Side-chain chemistry at an antibody interface with Pfl01_4965

How does an antibody grip a surface that is part strand and part loop, with greasy side chains lying among acids and bases? It has to cover the nonpolar patches while giving polar groups something in exchange for the water they lose. That is the problem posed by our target, the UPF0250 protein Pfl01_4965 from Pseudomonas fluorescens. All structures and binding effects here are computed predictions, not laboratory measurements.

The target sequence is: MTDTEVKAPKIEFPQVDYPVKVISDTGVGNKDKIIDIVKKHARINDERVDERQSSNGKYTTIQLHIVATDQDQLYNINSELRATGFVHMVL

We start from this antibody Fv: VH: QVELVQSGAEVKKPGESLKISCKGSGYNFGKSIMGWVRQAPGKGLEWMGEIFVQFIMIEYSPSFQGQVTISADKSISTAYLQWSSLKASDTAMYYCARVNIENQLVTYWGQGTLVTVSS VL: DIALTQPASVSGSPGQSITISCTGTSSDPGKILKISWYQQHPGKAPKLMIYENDDRPSGVSNRFSGSKSGNTASLTISGLQAEDEADYYCSSFDRKLNVIVFGGGTKLTVL

Predicted structure:
């Protein structure tokens, strides 16, 4: 839901350290699949991969930092991640 | 229209438990983020933490980790802030705040709940 | 970790312009800080006045403007009015901690 009082964020490209947060089902191998998909489209700073689980353990948040070059790159990452069936949100 | 309505003022003694509430209406509460802000009398705003309701993902600011519990019940569109054992230093105004997922801005605030903890 | 430093108080006369500063520290020199500003009248919840350093939400007077140069953000209030007397907080998001951070607040007095 978008607040009507504020505009959507604008992104100035390139961003050398752009955060990408992925919320997925918790599961063995899901993190590696997410990283593999993102690497197809962007350079990742591997030392800044953070992982957290929801309080009930059903969901895992992976935060990655990428070199973001343009809006199409971000759209393609989002689209491929959501196509996995286990990724629910890419922020 | 988005509205956040908090539970009423509380007067408590040290060691007592407390759970205050914030009911959100006019938007999809279950897919939203609700935060909590403390403001001690005469002092500034302090971010306590937030819950991403859909995924039950809770983030606490470091100074509040282990000090309070943030939760929500999406069936009644209500977020909670809870203490198991209140201290006099918990005396403050507490605001709930709806956080915009995309930009981490607070555009909607509750009216505040004054919590007074004294002997 | 992000820390935001504001002056404790500023004052001005009706009709003047005043500026409130907010200086941030960042551990990542390539990181762009995005600053928002909140106004709080006594006994009231805060209100978002500026976001993304210099954007205004709809319904906020154009007397309020924001800017940022380096690690210092500024809120400027032109044509100062009595109702502008309030506390002002700058804010940013700490992506390492995944939490919102507020500055210490600035009390604006209109003399």

Binder residues carry HC or LC for the heavy or light chain, and residues without a prefix belong to the target. Numbering is sequential along each chain. Each variant is compared with the template, the best design so far, and a swap carries forward only when we say so.

We begin with LC D28Y in CDR-L1, where the aspartate lies close to another acid, the target's D17. Taken alone, this variant may well bind as tightly as the template, according to the prediction. The tyrosine ends the like-charge pairing but finds no lasting partner, so that repulsion probably costs little.

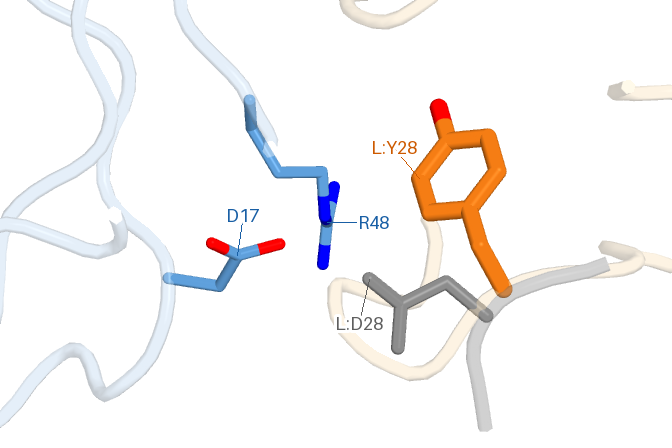
LC D28Y is shown near D17 and R48, with the old side chain gray, the new one orange and target residues blue. Dashes in these pictures mark polar contacts in a single prediction; the description keeps to bonds found in a majority of the models.

In CDR-H2 we have HC I56N, replacing an isoleucine whose backbone hydrogen-bonds to the backbone of S55. The swap is predicted to be neutral for affinity. Asparagine also hydrogen-bonds to S55, apparently an even trade.

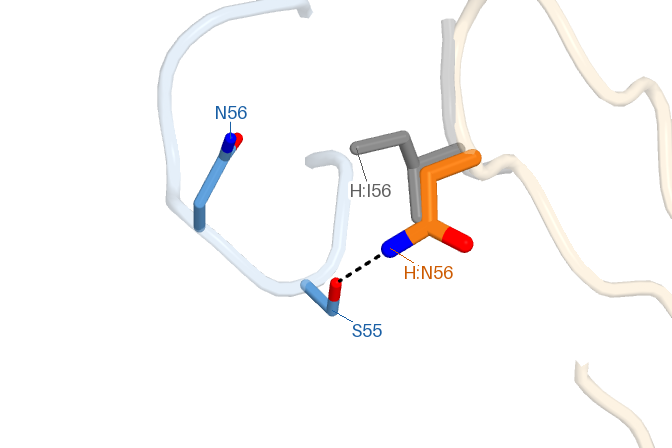
HC I56N is shown with target residues S55 and N56.

LC R95D reverses a charge in CDR-L3. The arginine rests against P19 and has a backbone hydrogen bond with Q63. It would seem that the swap leaves predicted affinity higher, and this variant becomes the template. Aspartate keeps the Q63 bond and forms a salt bridge with R48, while LC N98 gains a hydrogen bond to K21. The benefit may come from removing a positive charge near R48, from the new bridge, or from both.

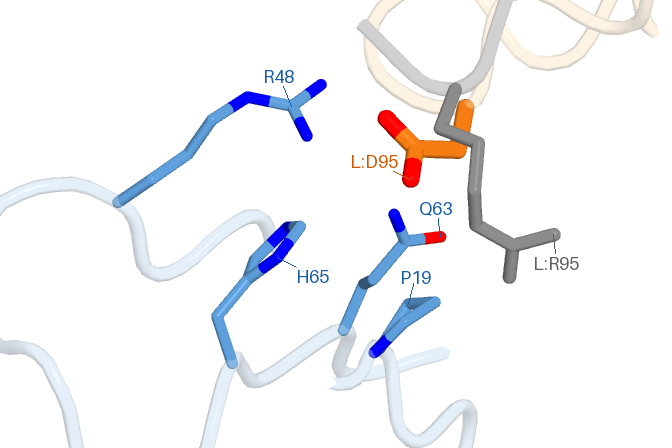
LC R95D is shown with target residues P19, R48, Q63 and H65.

HC M57L alters a CDR-H2 methionine that lies across Q53, S54, Y59 and T61. In the calculation, the binder performs like the template. The branched leucine keeps S54 and trades the others for I23, plausibly replacing one patch of packing with another of similar worth.

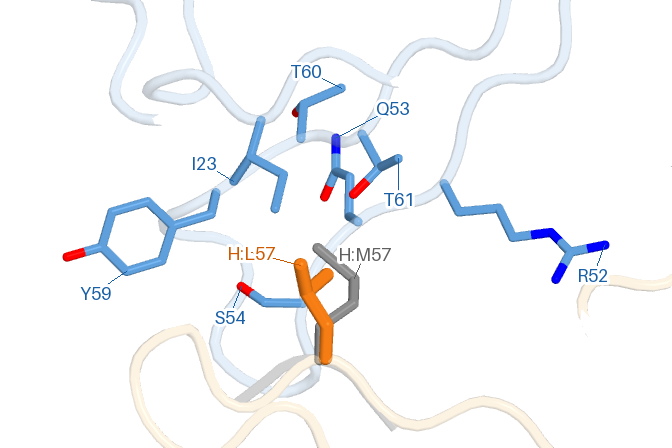
HC M57L is shown among target residues including I23, Q53, S54, Y59 and T61.

LC D95H replaces the aspartate that bridges to R48 and shares a backbone hydrogen bond with Q63. As modelled, this variant may well hold the target as tightly as the template does. Histidine retains the Q63 bond and leans on P19, but the salt bridge is gone. The bridge therefore looks replaceable, and the earlier gain may owe more to losing arginine.

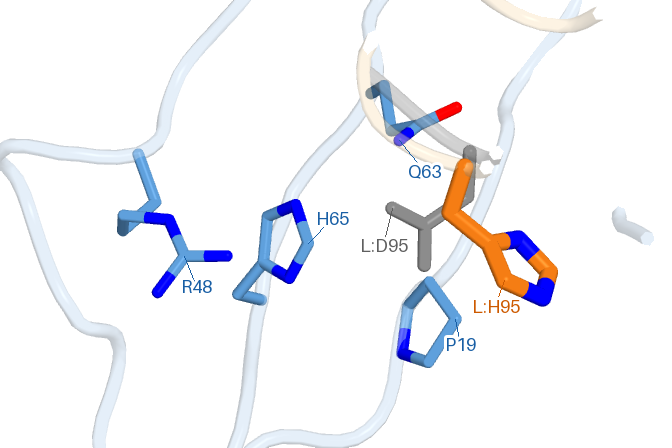
LC D95H is shown with target residues P19, R48, Q63 and H65.

HC F55V and LC D95L come together. The phenylalanine, in CDR-H2, nestles among I23, Y59, H88 and M89, while the aspartate engages R48 and Q63. The pair sharply reduces predicted affinity. No reliable bound arrangement emerges, so we cannot describe new contacts. Valine is probably too small to fill the space of the aromatic ring, but neither swap is tested alone, and the leucine may share the blame.

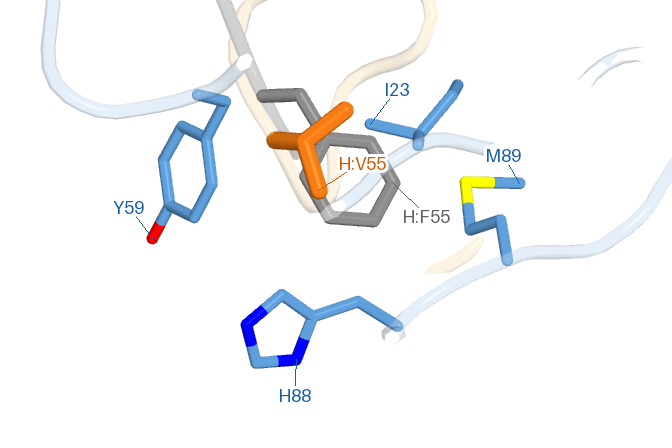
HC F55V is shown with target residues I23, Y59, H88 and M89.

With HC M57F we return to the methionine on Q53, S54, Y59 and T61. This swap appears to leave computed affinity where it was. Phenylalanine covers the same residues and reaches T60 too, which suggests that there is room for a ring but little reward for it.

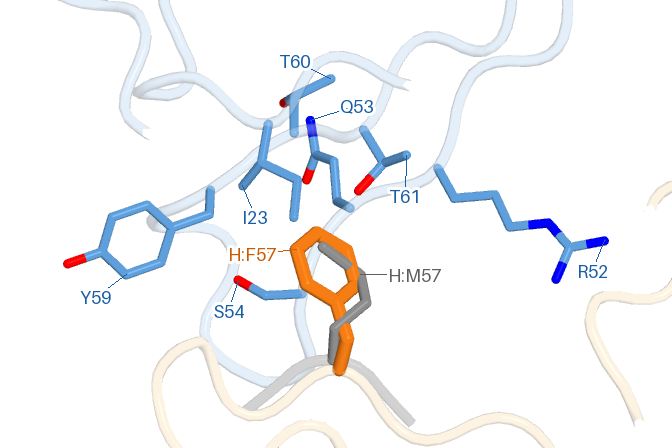
HC M57F is shown among target residues including Q53, S54, Y59, T60 and T61.

Now HC M57L is paired with HC E102Y, changing that same methionine and a CDR-H3 glutamate that rests on P9. The binder is predicted to match the template. Leucine again meets I23 and S54, and tyrosine spans P9 and L91. Elsewhere HC F55 loses touch with M89, so gains and losses in packing may cancel.

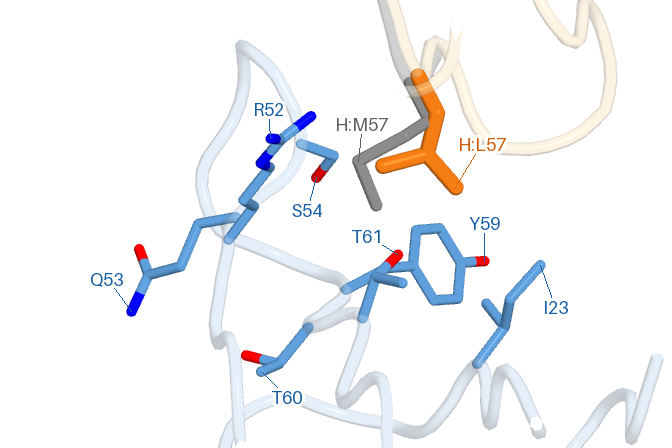
HC M57L is shown among target residues including I23, Q53, S54, Y59 and T61.

LC K96S shortens a CDR-L3 lysine that only grazes R48. On its own, the variant is expected to bind about as tightly as the template. Serine makes just a glancing contact with R52. Removing the positive charge here, with nothing offered to R48 in return, seems insufficient.

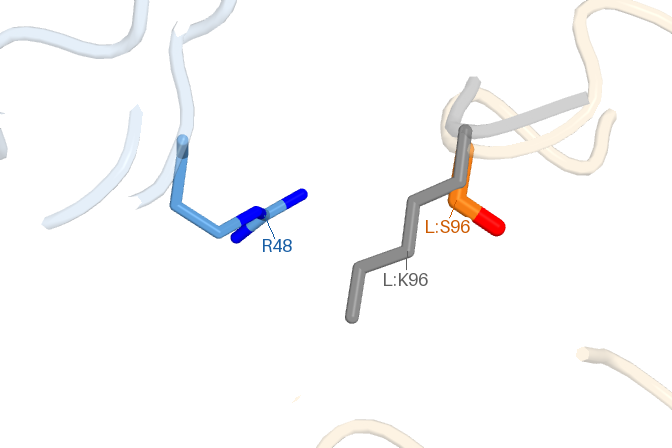
LC K96S is shown beside target residue R48.

LC K96D puts an acid in place of that same lysine at the edge of R48. The swap slightly enhances predicted affinity and joins the template. Aspartate forms a salt bridge with R48, although that arginine now also lies near the positive LC K31. Comparison with serine suggests that the small gain comes from actually engaging R48.

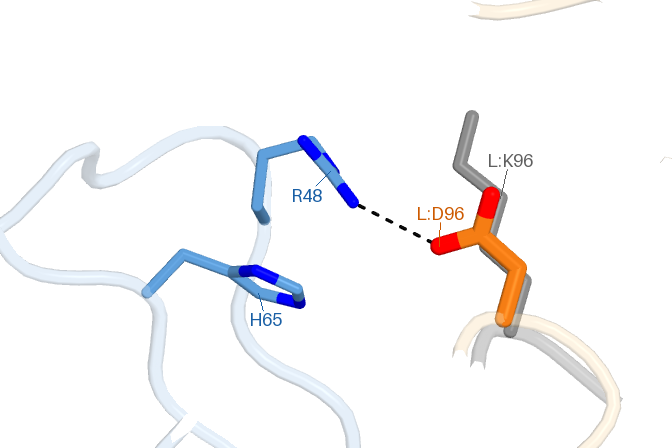
LC K96D is shown with target residues R48 and H65.

HC I56D and HC M57L change neighbors in CDR-H2. In this template the isoleucine has its backbone bond to S55, and the methionine touches Q53, S54 and T61. Together they seem to leave modelled affinity higher, and both carry forward. Aspartate hydrogen-bonds to S55, leucine settles against I23 and S54, and LC K34 picks up a bond to the K10 backbone.

Leucine alone makes no difference on an earlier template, which hints at the aspartate or the combination. Yet asparagine at HC 56 also bonds to S55 without benefit, so that contact does not explain the gain, and we credit the pair.

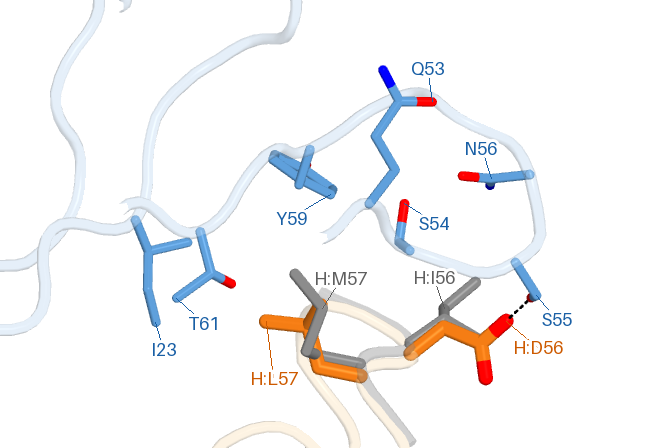
HC I56D and HC M57L are shown among target residues including I23, Q53, S54, S55 and T61.

LC D96Y exchanges an aspartate salt-bridged to R48 for an aromatic residue. The modelled binder performs on a par with the template. Tyrosine lies against R48, and LC D54 gains a salt bridge with K10. Aromatic rings often associate well with arginine, so packing may stand in for charge pairing here.

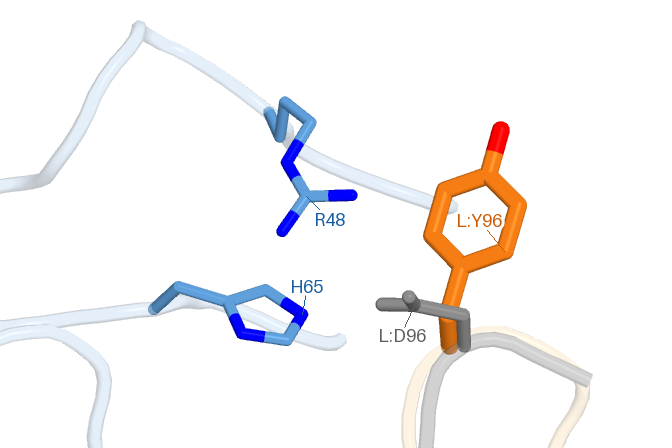
LC D96Y is shown with target residues R48 and H65.

LC K34E reverses the CDR-L1 lysine that hydrogen-bonds to the K10 backbone. Taken alone, it is predicted to bind slightly less tightly than the template. Glutamate scarcely reaches K10, and HC E102 and HC N103 slip off P9. A carboxylate cannot donate a hydrogen bond as lysine can, which may account for the small loss.

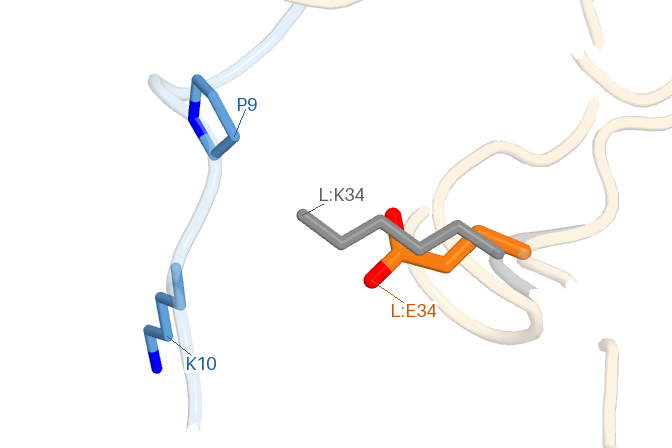
LC K34E is shown with target residues P9 and K10.

HC L105A and LC I32V both trim nonpolar side chains. The CDR-H3 leucine brushes V6, and the CDR-L1 isoleucine has no persistent target contact. The pair slightly reduces computed affinity. Alanine finds no partner, valine just reaches Q15, and the bond from LC K34 to K10 disappears. The larger residues may help support their loops, though we cannot separate their effects.

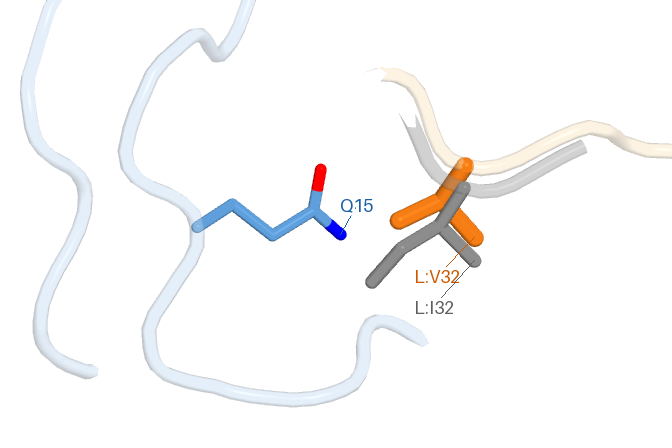
LC I32V is shown beside target residue Q15.

HC L57F enlarges the leucine that sits on I23 and S54. Predicted affinity would seem to stay where it was. The ring gives up I23 and spreads over Q53, S54, Y59, T60 and T61. This position apparently accepts several hydrophobic shapes, with no advantage for the broader footprint.

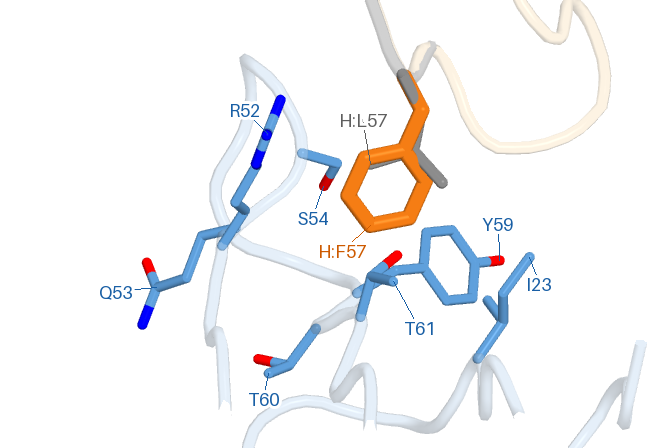
HC L57F is shown among target residues including I23, Q53, S54, Y59, T60 and T61.

LC G30R adds a long side chain in CDR-L1, where glycine has no regular contact with the target. The binder narrowly outperforms the template in the prediction and takes its place. Arginine lies along V16 and D17, although it also approaches the positive R48. The added packing probably outweighs that repulsion by a little.

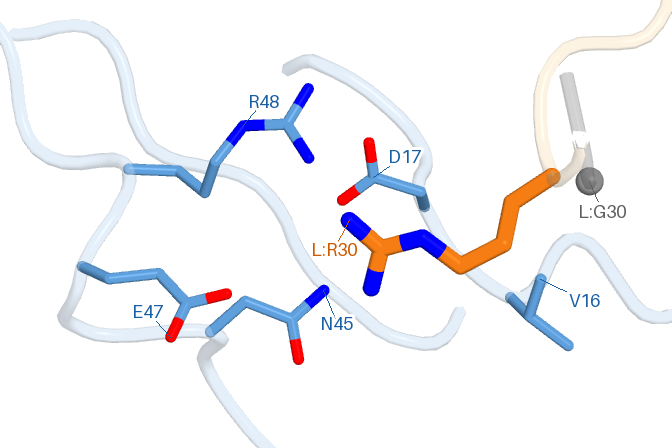
LC G30R is shown among target residues including V16, D17 and R48.

LC F93Y adds a hydroxyl to a CDR-L3 ring that has no lasting hold on the target. By the calculation, this variant may well bind slightly more tightly, and it becomes the template. Tyrosine only skims K21, while LC D95 gains a hydrogen bond to H65 and comes near the acidic D17. A small adjustment of the loop is possible, but the direct contact explains little.

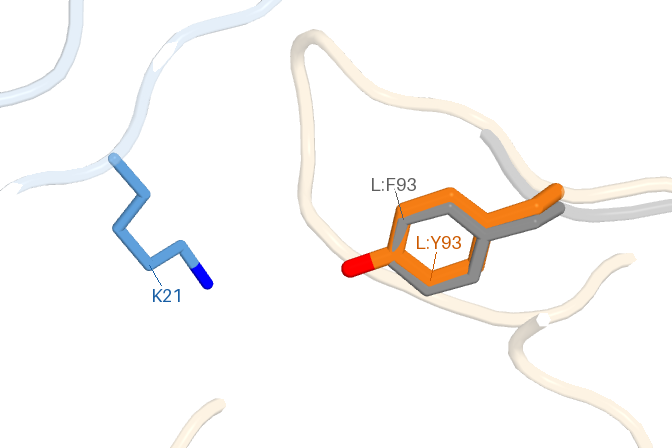
LC F93Y is shown beside target residue K21.

LC K34E comes up again, now on a template where the lysine makes only faint contact with K10. Here the swap is neutral for predicted affinity. Glutamate has no stable partner on the target. This time there is no steady hydrogen bond to lose, which may be why the same swap fares differently.

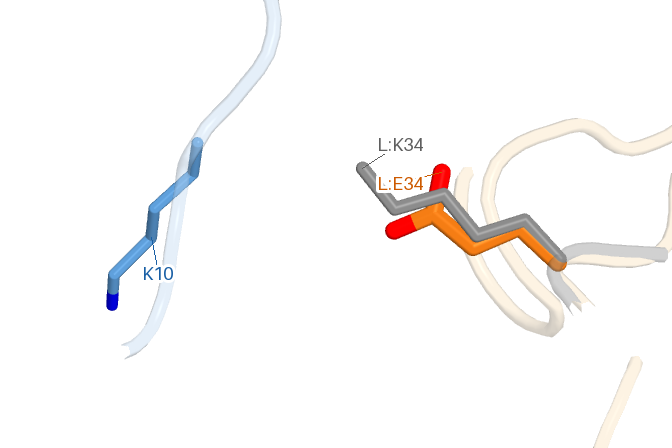
LC K34E is shown beside target residue K10.

HC Q54E places a charge on a CDR-H2 residue that lightly touches Y59 and M89. The binder is expected to perform like the template. Glutamate keeps only a slight contact with Y59, so the position is probably too peripheral for this change to matter.

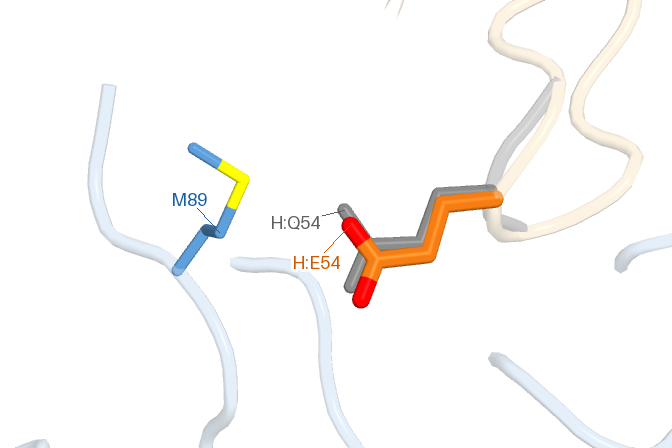
HC Q54E is shown beside target residue M89.

The best design overall carries HC I56D and HC M57L with LC G30R, LC F93Y, LC R95D and LC K96D. It is predicted to bind far better than the start, and its interface is modelled with confidence.

Its sequence is: VH: QVELVQSGAEVKKPGESLKISCKGSGYNFGKSIMGWVRQAPGKGLEWMGEIFVQFDLIEYSPSFQGQVTISADKSISTAYLQWSSLKASDTAMYYCARVNIENQLVTYWGQGTLVTVSS VL: DIALTQPASVSGSPGQSITISCTGTSSDPRKILKISWYQQHPGKAPKLMIYENDDRPSGVSNRFSGSKSGNTASLTISGLQAEDEADYYCSSYDDDLNVIVFGGGTKLTVL

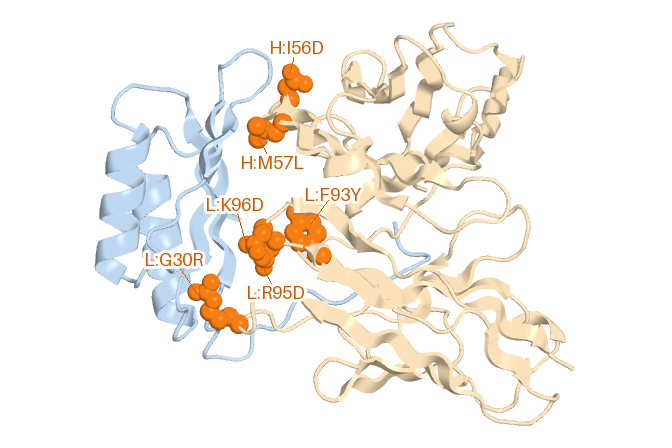
The whole final complex is shown with the target pale blue, the binder pale orange and the side chains that differ from the start as orange spheres.

So what does this target want from a binder? On its strands, the predictions favor hydrophobic cover: aromatic HC F52 and HC F55 over I23 and M89, with HC F55 also reaching Y59 and H88. Beside them, HC 57 accepts leucine, methionine or phenylalanine, and the favored combination is leucine with an aspartate at HC 56 facing S55. The modelled interface also includes HC I101 on L91, HC E59 bridging to R52, and LC Y51, LC P57 and LC S58 holding the loop from E5 to K7, although no swap tests these.

Around R48, the predictions favor replacing the basic residues of CDR-L3. Aspartate or histidine suits LC 95, with its backbone bond to Q63 preserved, and LC 96 does best with a side chain that engages R48, whether aspartate or tyrosine. Charge preference is local, however: in the final model LC R30 lies along V16 and D17 and bridges to D46, while LC K31 pairs with D17. Tyrosine has a small edge at LC 93.

The predictions argue against combining a small residue at HC 55 with leucine at LC 95. More mildly, they argue against trimming HC L105 and LC I32 together, or reversing the charge of LC K34 while it holds the K10 backbone.